# Variants of a nanobody against a RovC-like DNA-binding domain

The target is the T6SS transcription factor RovC-like DNA binding domain-containing protein from Mesorhizobium.

Target sequence, possibly a single domain of the protein: MKYTDVEPGPQDEVPWSERLTAYDKEHFKTYLRFLDASAADASSEEMAQVILGIDPAEEPVRARKAARSHLDRANWMMMTGYSRK

Starting nanobody, numbered sequentially along the chain: QVQLQESGGGLVQPGGSLRLSCAASGFTFSSSDILWVRQAPEKGLEWVSTINPDGDATYYKDSVKGRFTVSRDNAKNTLYLQMNSLKPEDAAQYYCAKFEYTKDRDTGSRTVKEYRGQGTQVTVSS

Predicted complex (target, then binder):
């Protein structure tokens, strides 16, 4: 079994659930980077490149979708987690 | 000043439909994530649905998927929740909610501020 075949890594589309996922726990700091970057008015393309390593010049649709997916999840976690403590 | 006002609640039979509205003012609605949450007696606040600023991504609690549809009209600063096939367990006070996230550039402090309206009551009875 190859290590890379089973290692959980960054994904383009975040697994979505109404509960915390394993991906969420492994990538909590990633979500915080998305929130900080968004609050500083970074574009989806900038966030995808800087945070996820996706080149928006080479893969513009992938970059936008991946950044949007992560930002949507980060916002949901902030909104439901912080307000419900 | 941020204001949210829910409307459209009422009494409906099981299987019926309602459309909730949330009128927003005092902030840039078209750049905000907005949520629907609900609270039933003896229960905590429960997340129902979220829609992103452009309206092109929507997310739902599992128990309402396929029955509820969230949408927004950014020209009218209004959020909607279409609720079909209503069940007794959907009965609750429904709120729309908005959060402000900020990070102070000097101190690094992060703050989250929550805004909700007064809510609108949904009652489901036979």
């Amino acid at each position: 079994m190859k290590y890379t075949d089973v290692e959980p890594g960054p994904q383009d589309e975040v697994p979505w659930s109404e509960r915390l996922t394993a991906y969420d726990k492994e990538h909590f700091k990633t979500y915080l980077r998305f929130l900080d970057a968004s609050a500083a008015d970074a574009s989806s393309e900038e966030m995808a490149q800087v945070i996820l390593g996706i080149d928006p010049a080479e893969e513009p649709v992938r970059a936008r979708k991946a950044a949007r997916s992560h930002l949507d999840r980060a916002n949901w976690m902030m909104m439901t987690g912080y307000s419900r403590k | 000043q941020v204001q949210l006002q829910e409307s459209g609640g009422g009494l409906v039979q099981p299987g019926g439909s309602l459309r909730l509205s949330c009128a927003a003012s005092g902030f840039t609605f078209s750049s905000s994530d907005i949520l629907w949450v609900r609270q039933a007696p003896e229960k905590g606040l429960e997340w129902v649905s979220t829609i992103n600023p452009d309206g092109d991504a929507t997310y739902y609690k599992d128990s309402v998927k396929g029955r509820f549809t969230v949408s927004r009209d950014n020209a009218k600063n209004t959020l909607y929740l279409q609720m079909n096939s209503l069940k007794p367990e959907d009965a609750a006070q429904y709120y729309c909610a908005k959060f402000e996230y900020t990070k102070d550039r000097d101190t690094g402090s992060r703050t989250v501020k929550e805004y909700r309206g007064q809510g609108t009551q949904v009652t489901v009875s036979s």

All structures and outcomes here are computed rather than measured, and each shift in binding reflects how a prediction rates that variant's interface.

1. We begin with tryptophan in place of the binder's Leu35 and methionine in place of its Tyr59. Leu35, in CDR1, rests against target Met79, while Tyr59, in CDR2, lies against target Trp16 and hydrogen-bonds to Asp72. The modelled interface deteriorates sharply, and we keep the starting design. No reliable binding arrangement emerges. Tryptophan may be too bulky, and methionine cannot replace the tyrosine hydroxyl, but either change could be responsible.

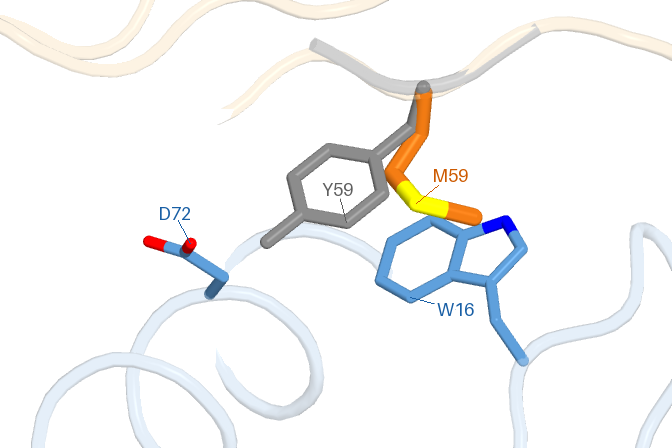
Methionine in place of Tyr59, overlaid on the earlier pose, with the old side chain gray, the new one orange, and target Trp16 and Asp72 blue. Each close-up shows one of several predicted models, with close polar atoms joined by dashes; the text counts only contacts that most of the models share.

2. Next come tyrosine in place of Asn52 in CDR2 and serine in place of Val112 in CDR3. Asn52 only grazes target Arg68 and Asp72, whereas Val112 sits against target Met78 and Tyr82. This variant is a poorer predicted binder and is set aside. The tyrosine does settle against Arg68 and Asp72, but the serine makes no lasting contact, and binder Asp33 stops packing against target Asn75. The lost packing may outweigh the gain.

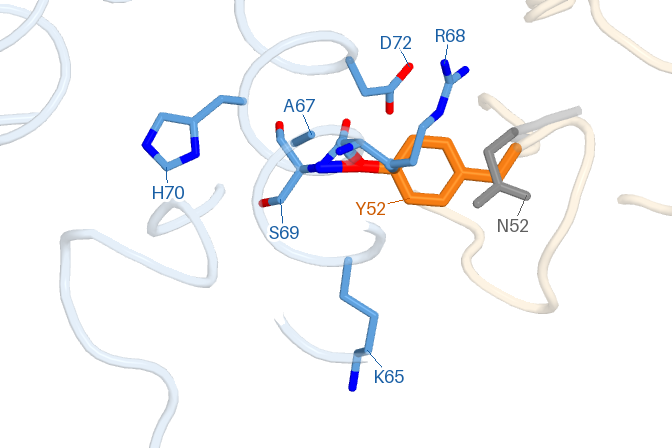
Tyrosine in place of Asn52 near target Arg68 and Asp72, with the old binder overlaid on the new pose.

3. Within CDR3, we have valine in place of Lys103, which forms a salt bridge with target Asp36, and arginine in place of Glu114, which has no steady partner on the target. The pair is predicted to boost binding and gives us a new best design so far. Val103 hardly reaches Asp36, but Arg114 hydrogen-bonds to the backbone of target Met78 and lies along Met79. Binder Ala97 and Phe99 also gain packing on that helix. Arginine plausibly helps because its long side chain can both cover a methionine and donate a hydrogen bond, though this variant does not separate the changes.

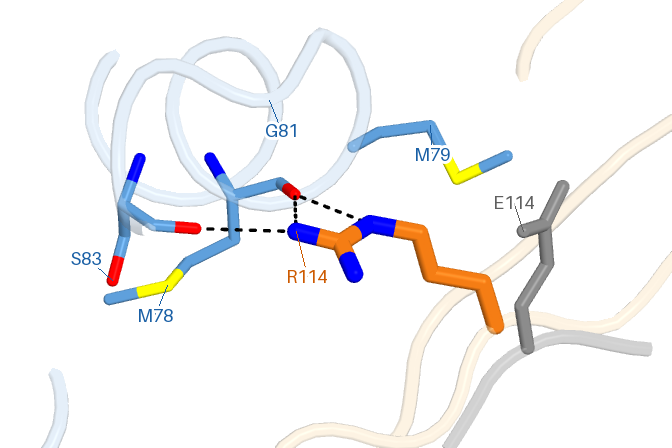
Arginine in place of Glu114, with target Met78, Met79, Gly81 and Ser83.

4. Now consider leucine in place of Asp33 in CDR1 and serine in place of Asp54 in CDR2. Asp33 hydrogen-bonds to target Asn75 and sits against the similarly charged Asp72, while Asp54 has no stable target contact. Predicted binding diminishes greatly, so neither change stays. The nanobody cannot be placed with confidence. Leucine removes a possible repulsion, but it may leave the target's polar groups without a partner.

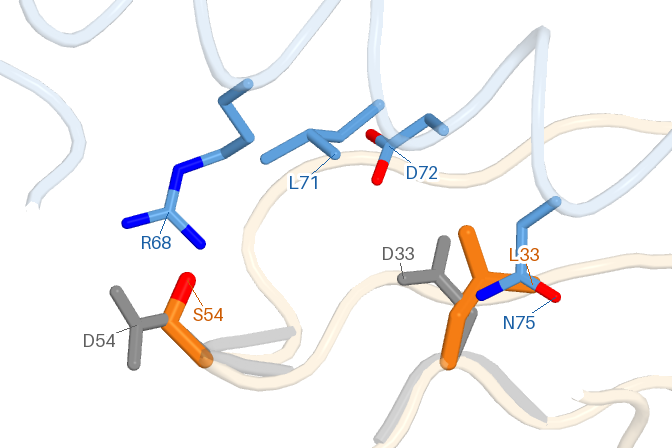
Leucine in place of Asp33 and serine in place of Asp54, overlaid on the earlier pose near target Arg68, Asp72 and Asn75.

5. This variant has tyrosine in place of Phe99, a CDR3 residue that leans on target Asn75 and Met78. It is a much poorer predicted binder, and phenylalanine stays. There is no dependable pose to inspect. Since the only addition is a hydroxyl, the site probably lacks either the room or a hydrogen-bond partner for it.

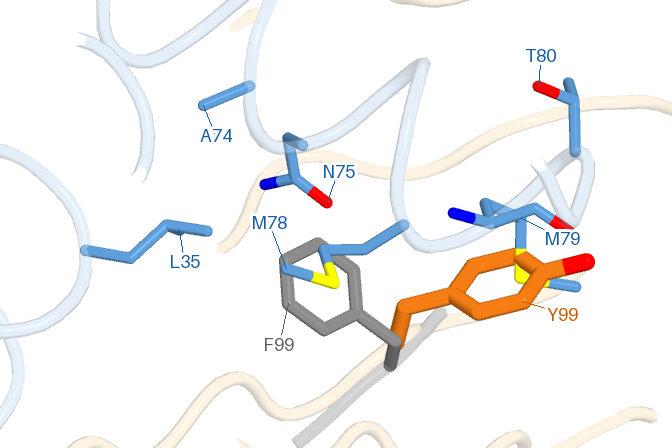
Tyrosine in place of Phe99, overlaid on the earlier pose beside target Asn75, Met78 and Met79.

6. Here we have tyrosine in place of Asp33, tryptophan in place of Asn52 and alanine in place of Tyr59. On the target, Asp33 touches Asp72 and Asn75, Asn52 touches Arg68, and Tyr59 touches Trp16 and Asp72. The modelled interface deteriorates severely, and the variant is dropped. The nanobody shifts, bringing Tyr33 to target Met78 and Trp52 to target Tyr82. Ala59 holds nothing, and framework contacts with target Glu18 are lost. Removing one ring and adding others may favor this different seating.

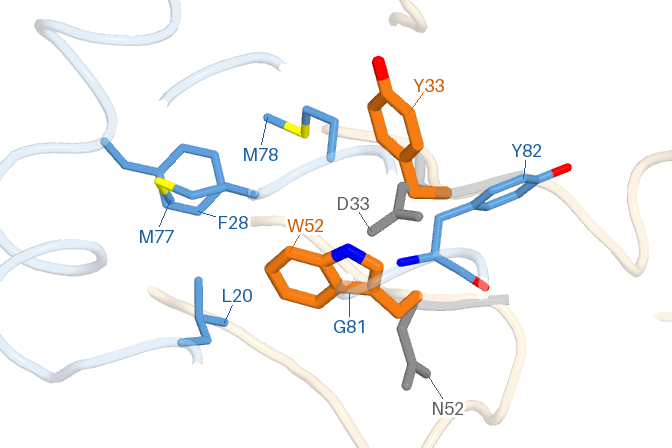
Tryptophan in place of Asn52 and tyrosine in place of Asp33 near target Met78 and Tyr82, with the old binder overlaid on the new pose.

7. Take glutamate in place of Asn52, which rests on target Arg68, and lysine in place of Val103, which brushes target Asp36. Together they are predicted to diminish binding greatly, and neither is kept. Both new charges look complementary to the target, yet no trustworthy complex forms, so contacts cannot explain the result. The starting design accommodates Lys103, which makes the glutamate the likelier cause.

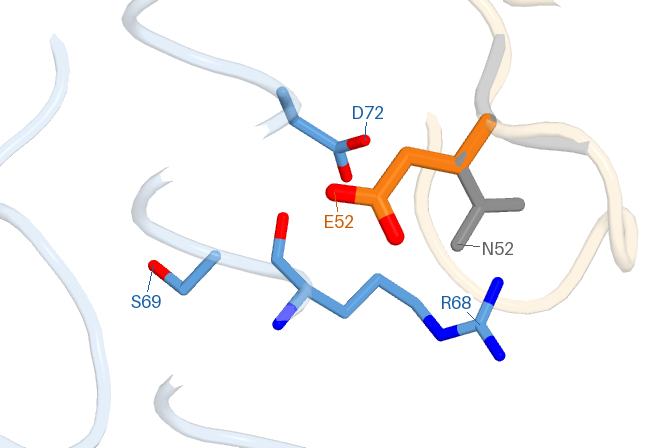
Glutamate in place of Asn52, overlaid on the earlier pose by target Arg68, Ser69 and Asp72.

8. Now tyrosine in place of Asp33 appears alone, replacing the acid that adjoins target Asp72 and hydrogen-bonds to Asn75. The modelled interface improves, making this the best design so far. Tyr33 spreads across target Leu71, Asp72, Asn75 and Met79, and hydrogen-bonds to the side chain and backbone of Asp72. Binder Asp56 gains a salt bridge to target Arg68, although some contacts lapse, including the hydrogen bond from Arg114. Trading a like charge for a ring with a hydrogen-bond donor probably accounts for the gain. It also suggests that the loss in variant 6 depends on the accompanying changes.

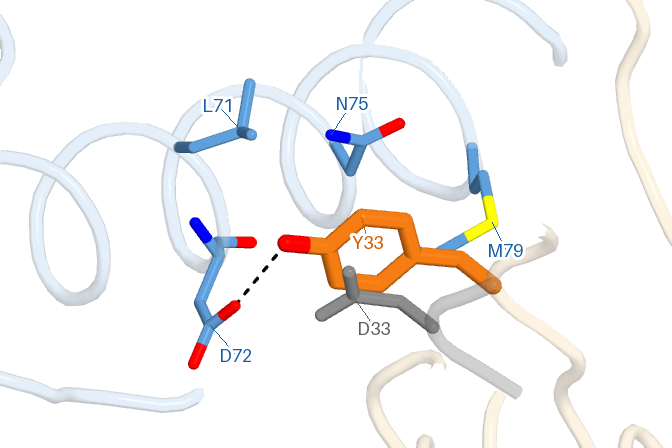
Tyrosine in place of Asp33, with target Leu71, Asp72, Asn75 and Met79.

9. From there, we take aspartate in place of Tyr33, threonine in place of Ala57 in CDR2, and leucine in place of Phe99. Tyr33 has the contacts just described, Ala57 grazes target Asp72, and Phe99 meets target Met78, Met79 and Ser83. The result is a better predicted binder and becomes the best design so far. Asp33 now forms a salt bridge with target Arg68, Thr57 scarcely reaches Asp72, and Leu99 fits against target Asn75, Met78 and Met79. Binder Arg114 regains its hydrogen bond. The smaller leucine may let CDR3 settle more snugly, but no change can be credited individually.

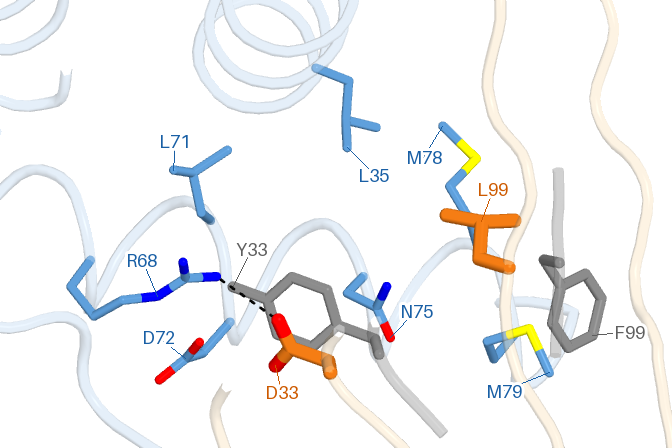
Aspartate in place of Tyr33 and leucine in place of Phe99, with target Arg68, Asp72, Asn75, Met78 and Met79.

10. The next change is glutamate in place of Arg114, which contacts target Met79 and the backbone of Met78. Predicted binding diminishes steeply, so arginine remains. Glutamate still touches Met79 but cannot donate the hydrogen bond to the backbone. This change isolates the value of the arginine, which probably comes from that bond, its positive charge, or both.

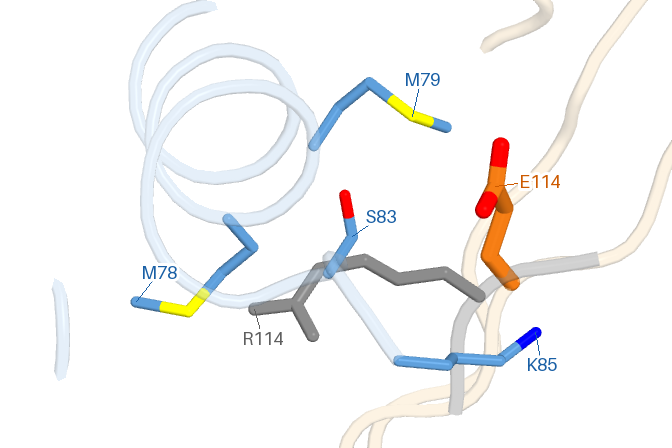
Glutamate in place of Arg114, with target Met78, Met79, Ser83 and Lys85.

11. This variant combines tyrosine in place of Asp33, glutamate in place of Leu99 and threonine in place of Ser109. Asp33 pairs with target Arg68, Leu99 covers target Asn75, Met78 and Met79, and Ser109, in CDR3, has no regular target contact. The modelled interface deteriorates, and we keep variant 9. Tyr33 again hydrogen-bonds to target Asp72, Thr109 stays uninvolved, and Glu99 keeps the methionines but loses Asn75. Since Tyr33 is favorable alone in variant 8, the likelier cost is a charge against a hydrophobic patch.

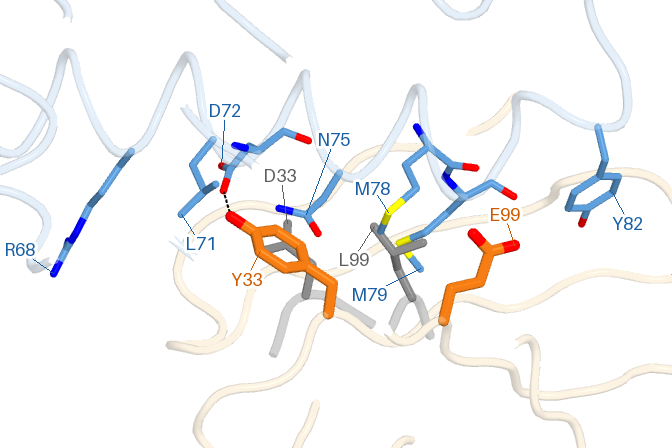
Tyrosine in place of Asp33 and glutamate in place of Leu99, with target Asp72, Asn75, Met78 and Met79.

12. Next are phenylalanine in place of Asp33, aspartate in place of Pro53 in CDR2, and leucine in place of Arg114. Asp33 and Pro53 both contact target Arg68, while Arg114 bonds to the backbone of target Met78. This is a far poorer predicted binder and is not carried forward. Phe33 lies on target Asp72 and Asn75, Asp53 takes over the salt bridge to Arg68, and Leu114 meets target Met79 and Tyr82. The new packing apparently cannot replace the arginine's hydrogen bond, though the other changes may also contribute.

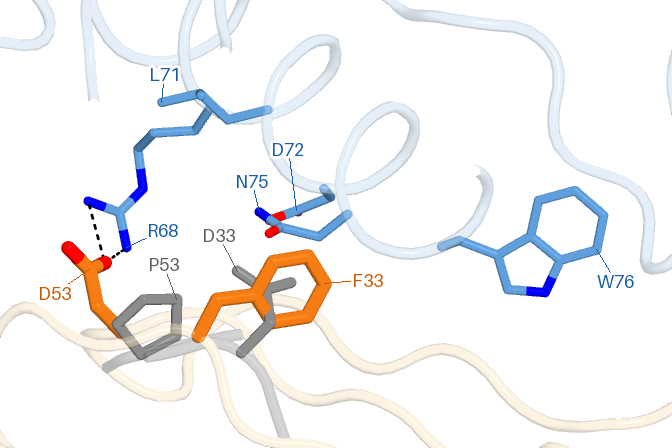
Phenylalanine in place of Asp33 and aspartate in place of Pro53, with target Arg68, Asp72 and Asn75.

13. Consider tyrosine in place of Val103, which touches target Asp36, and phenylalanine in place of Arg114, which engages target Met78 and Met79. These are predicted to diminish binding substantially, and both are discarded. The rings keep contact with Asp36 and Met79 respectively, but the backbone hydrogen bond disappears, the pose shifts, and binder Trp47 leaves target Thr80. Again, packing alone seems insufficient at position 114.

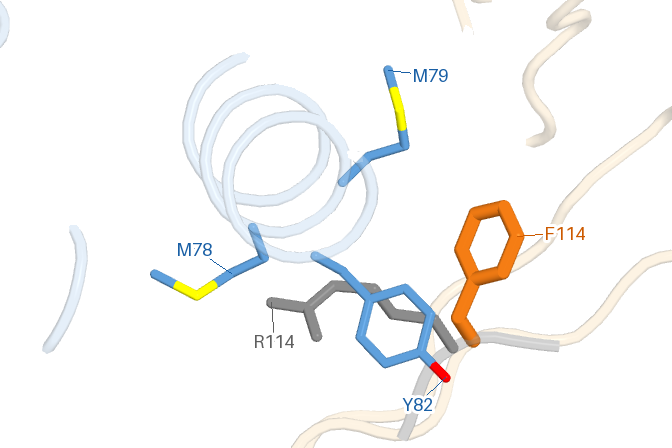
Phenylalanine in place of Arg114, with target Met78, Met79 and Tyr82.

14. In CDR2, we have isoleucine in place of Thr50, which skims target Trp76, and valine in place of Tyr59, the partner of target Trp16 and Asp72. The modelled interface deteriorates greatly, leaving the best design so far unchanged. No convincing pose is found. Valine lacks the reach and hydroxyl of tyrosine, a plausible cause, although crowding by isoleucine is also possible.

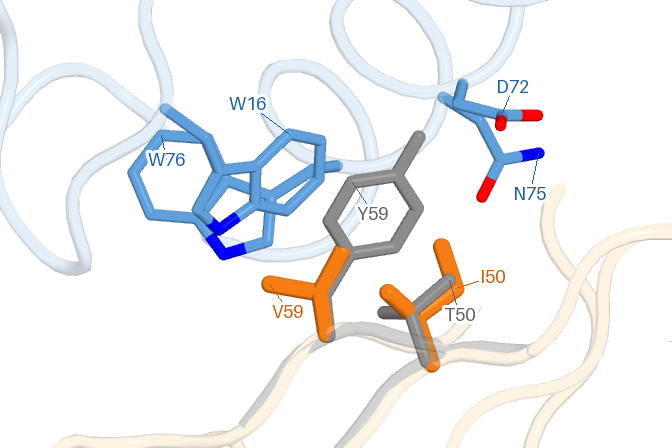
Valine in place of Tyr59 and isoleucine in place of Thr50, overlaid on the earlier pose near target Trp16, Asp72 and Trp76.

15. Here come asparagine in place of Asp33, alanine in place of Lys98 in CDR3, and tyrosine in place of Leu99. Asp33 pairs with target Arg68, Lys98 only brushes target Met79, and Leu99 nestles against target Asn75, Met78 and Met79. The variant is a much poorer predicted binder and is set aside. Its placement on the target is uncertain. The result echoes variant 5, which also has Tyr99, though removing the charges at 33 and 98 could add to the loss.

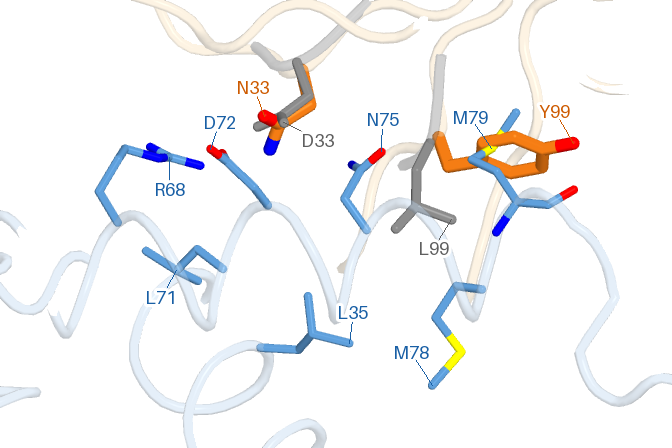
Asparagine in place of Asp33 and tyrosine in place of Leu99, overlaid on the earlier pose near target Arg68, Asn75 and Met78.

16. Now take arginine in place of Asn52 and histidine in place of Thr57. Both old residues lightly touch target Asp72, and Asn52 also grazes target Arg68. Predicted binding diminishes sharply, so neither change stays. Arg52 forms a salt bridge with Asp72 but comes close to the positive Arg68, while His57 makes no persistent contact. With opposite charges side by side on the target, attraction to one may bring repulsion from the other.

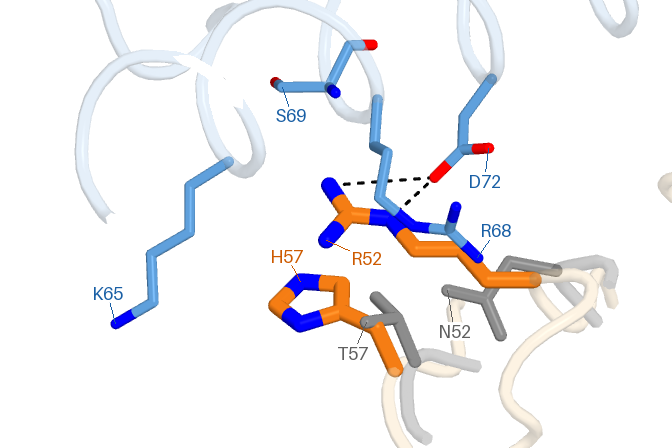
Arginine in place of Asn52 and histidine in place of Thr57, with target Lys65, Arg68, Ser69 and Asp72.

17. This variant has tryptophan in place of binder Leu35, tryptophan in place of Tyr59 and glycine in place of Arg114. Leu35 touches target Met79, Tyr59 engages target Trp16 and Asp72, and Arg114 holds target Met78 and Met79. The modelled interface deteriorates severely, and the changes are dropped. No reliable complex is available to show why, but glycine removes the arginine's contacts and either tryptophan could crowd the interface.

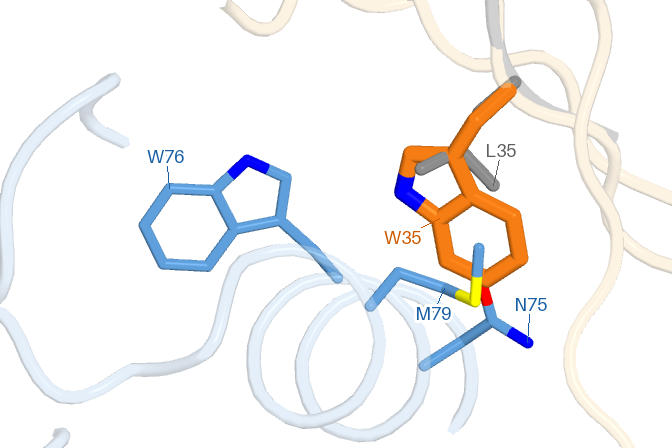
Tryptophan in place of binder Leu35, overlaid on the earlier pose beside target Asn75, Trp76 and Met79.

The best design overall is variant 9, a far better predicted binder than the start, with a confidently modelled interface. It carries threonine in place of Ala57, leucine in place of Phe99, valine in place of Lys103 and arginine in place of Glu114.

Final sequence: QVQLQESGGGLVQPGGSLRLSCAASGFTFSSSDILWVRQAPEKGLEWVSTINPDGDTTYYKDSVKGRFTVSRDNAKNTLYLQMNSLKPEDAAQYYCAKLEYTVDRDTGSRTVKRYRGQGTQVTVSS

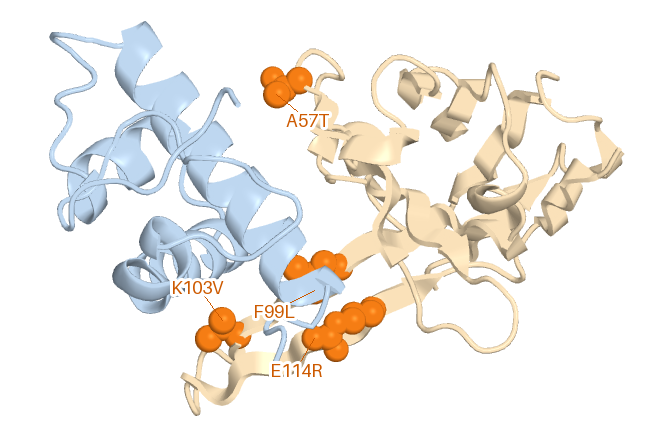
The whole final complex, with the target pale blue, the binder pale orange, and side chains that differ from the start as orange spheres.

So what does this target want from a binder? Around target Met78 and Met79, the predictions favor hydrophobic packing from binder Leu35 and Leu99, with Arg114 reaching the target backbone. The arginine has the clearest support, since every variant that replaces it is a far poorer predicted binder. Position 99 accepts leucine or phenylalanine, while tyrosine and probably glutamate are best avoided.

Near target Arg68 and Asp72, the predictions favor a side chain at binder position 33 that makes polar contacts, either aspartate pairing with Arg68 or tyrosine bonding to Asp72. They also favor keeping binder Tyr59 against target Trp16 and Asp72, and avoiding larger side chains at 52 or tryptophan at 35, although that evidence comes only from combined changes.

Binder Trp47, Lys61 and Asp62 hold the target loop around Glu18, while Tyr101 and Arg110 engage target Asp36. These positions are never varied, so their roles rest on modelled contacts alone. Overall, the predictions favor a close hydrophobic fit at the methionines, with the surrounding hydrogen bonds and salt bridges preserved.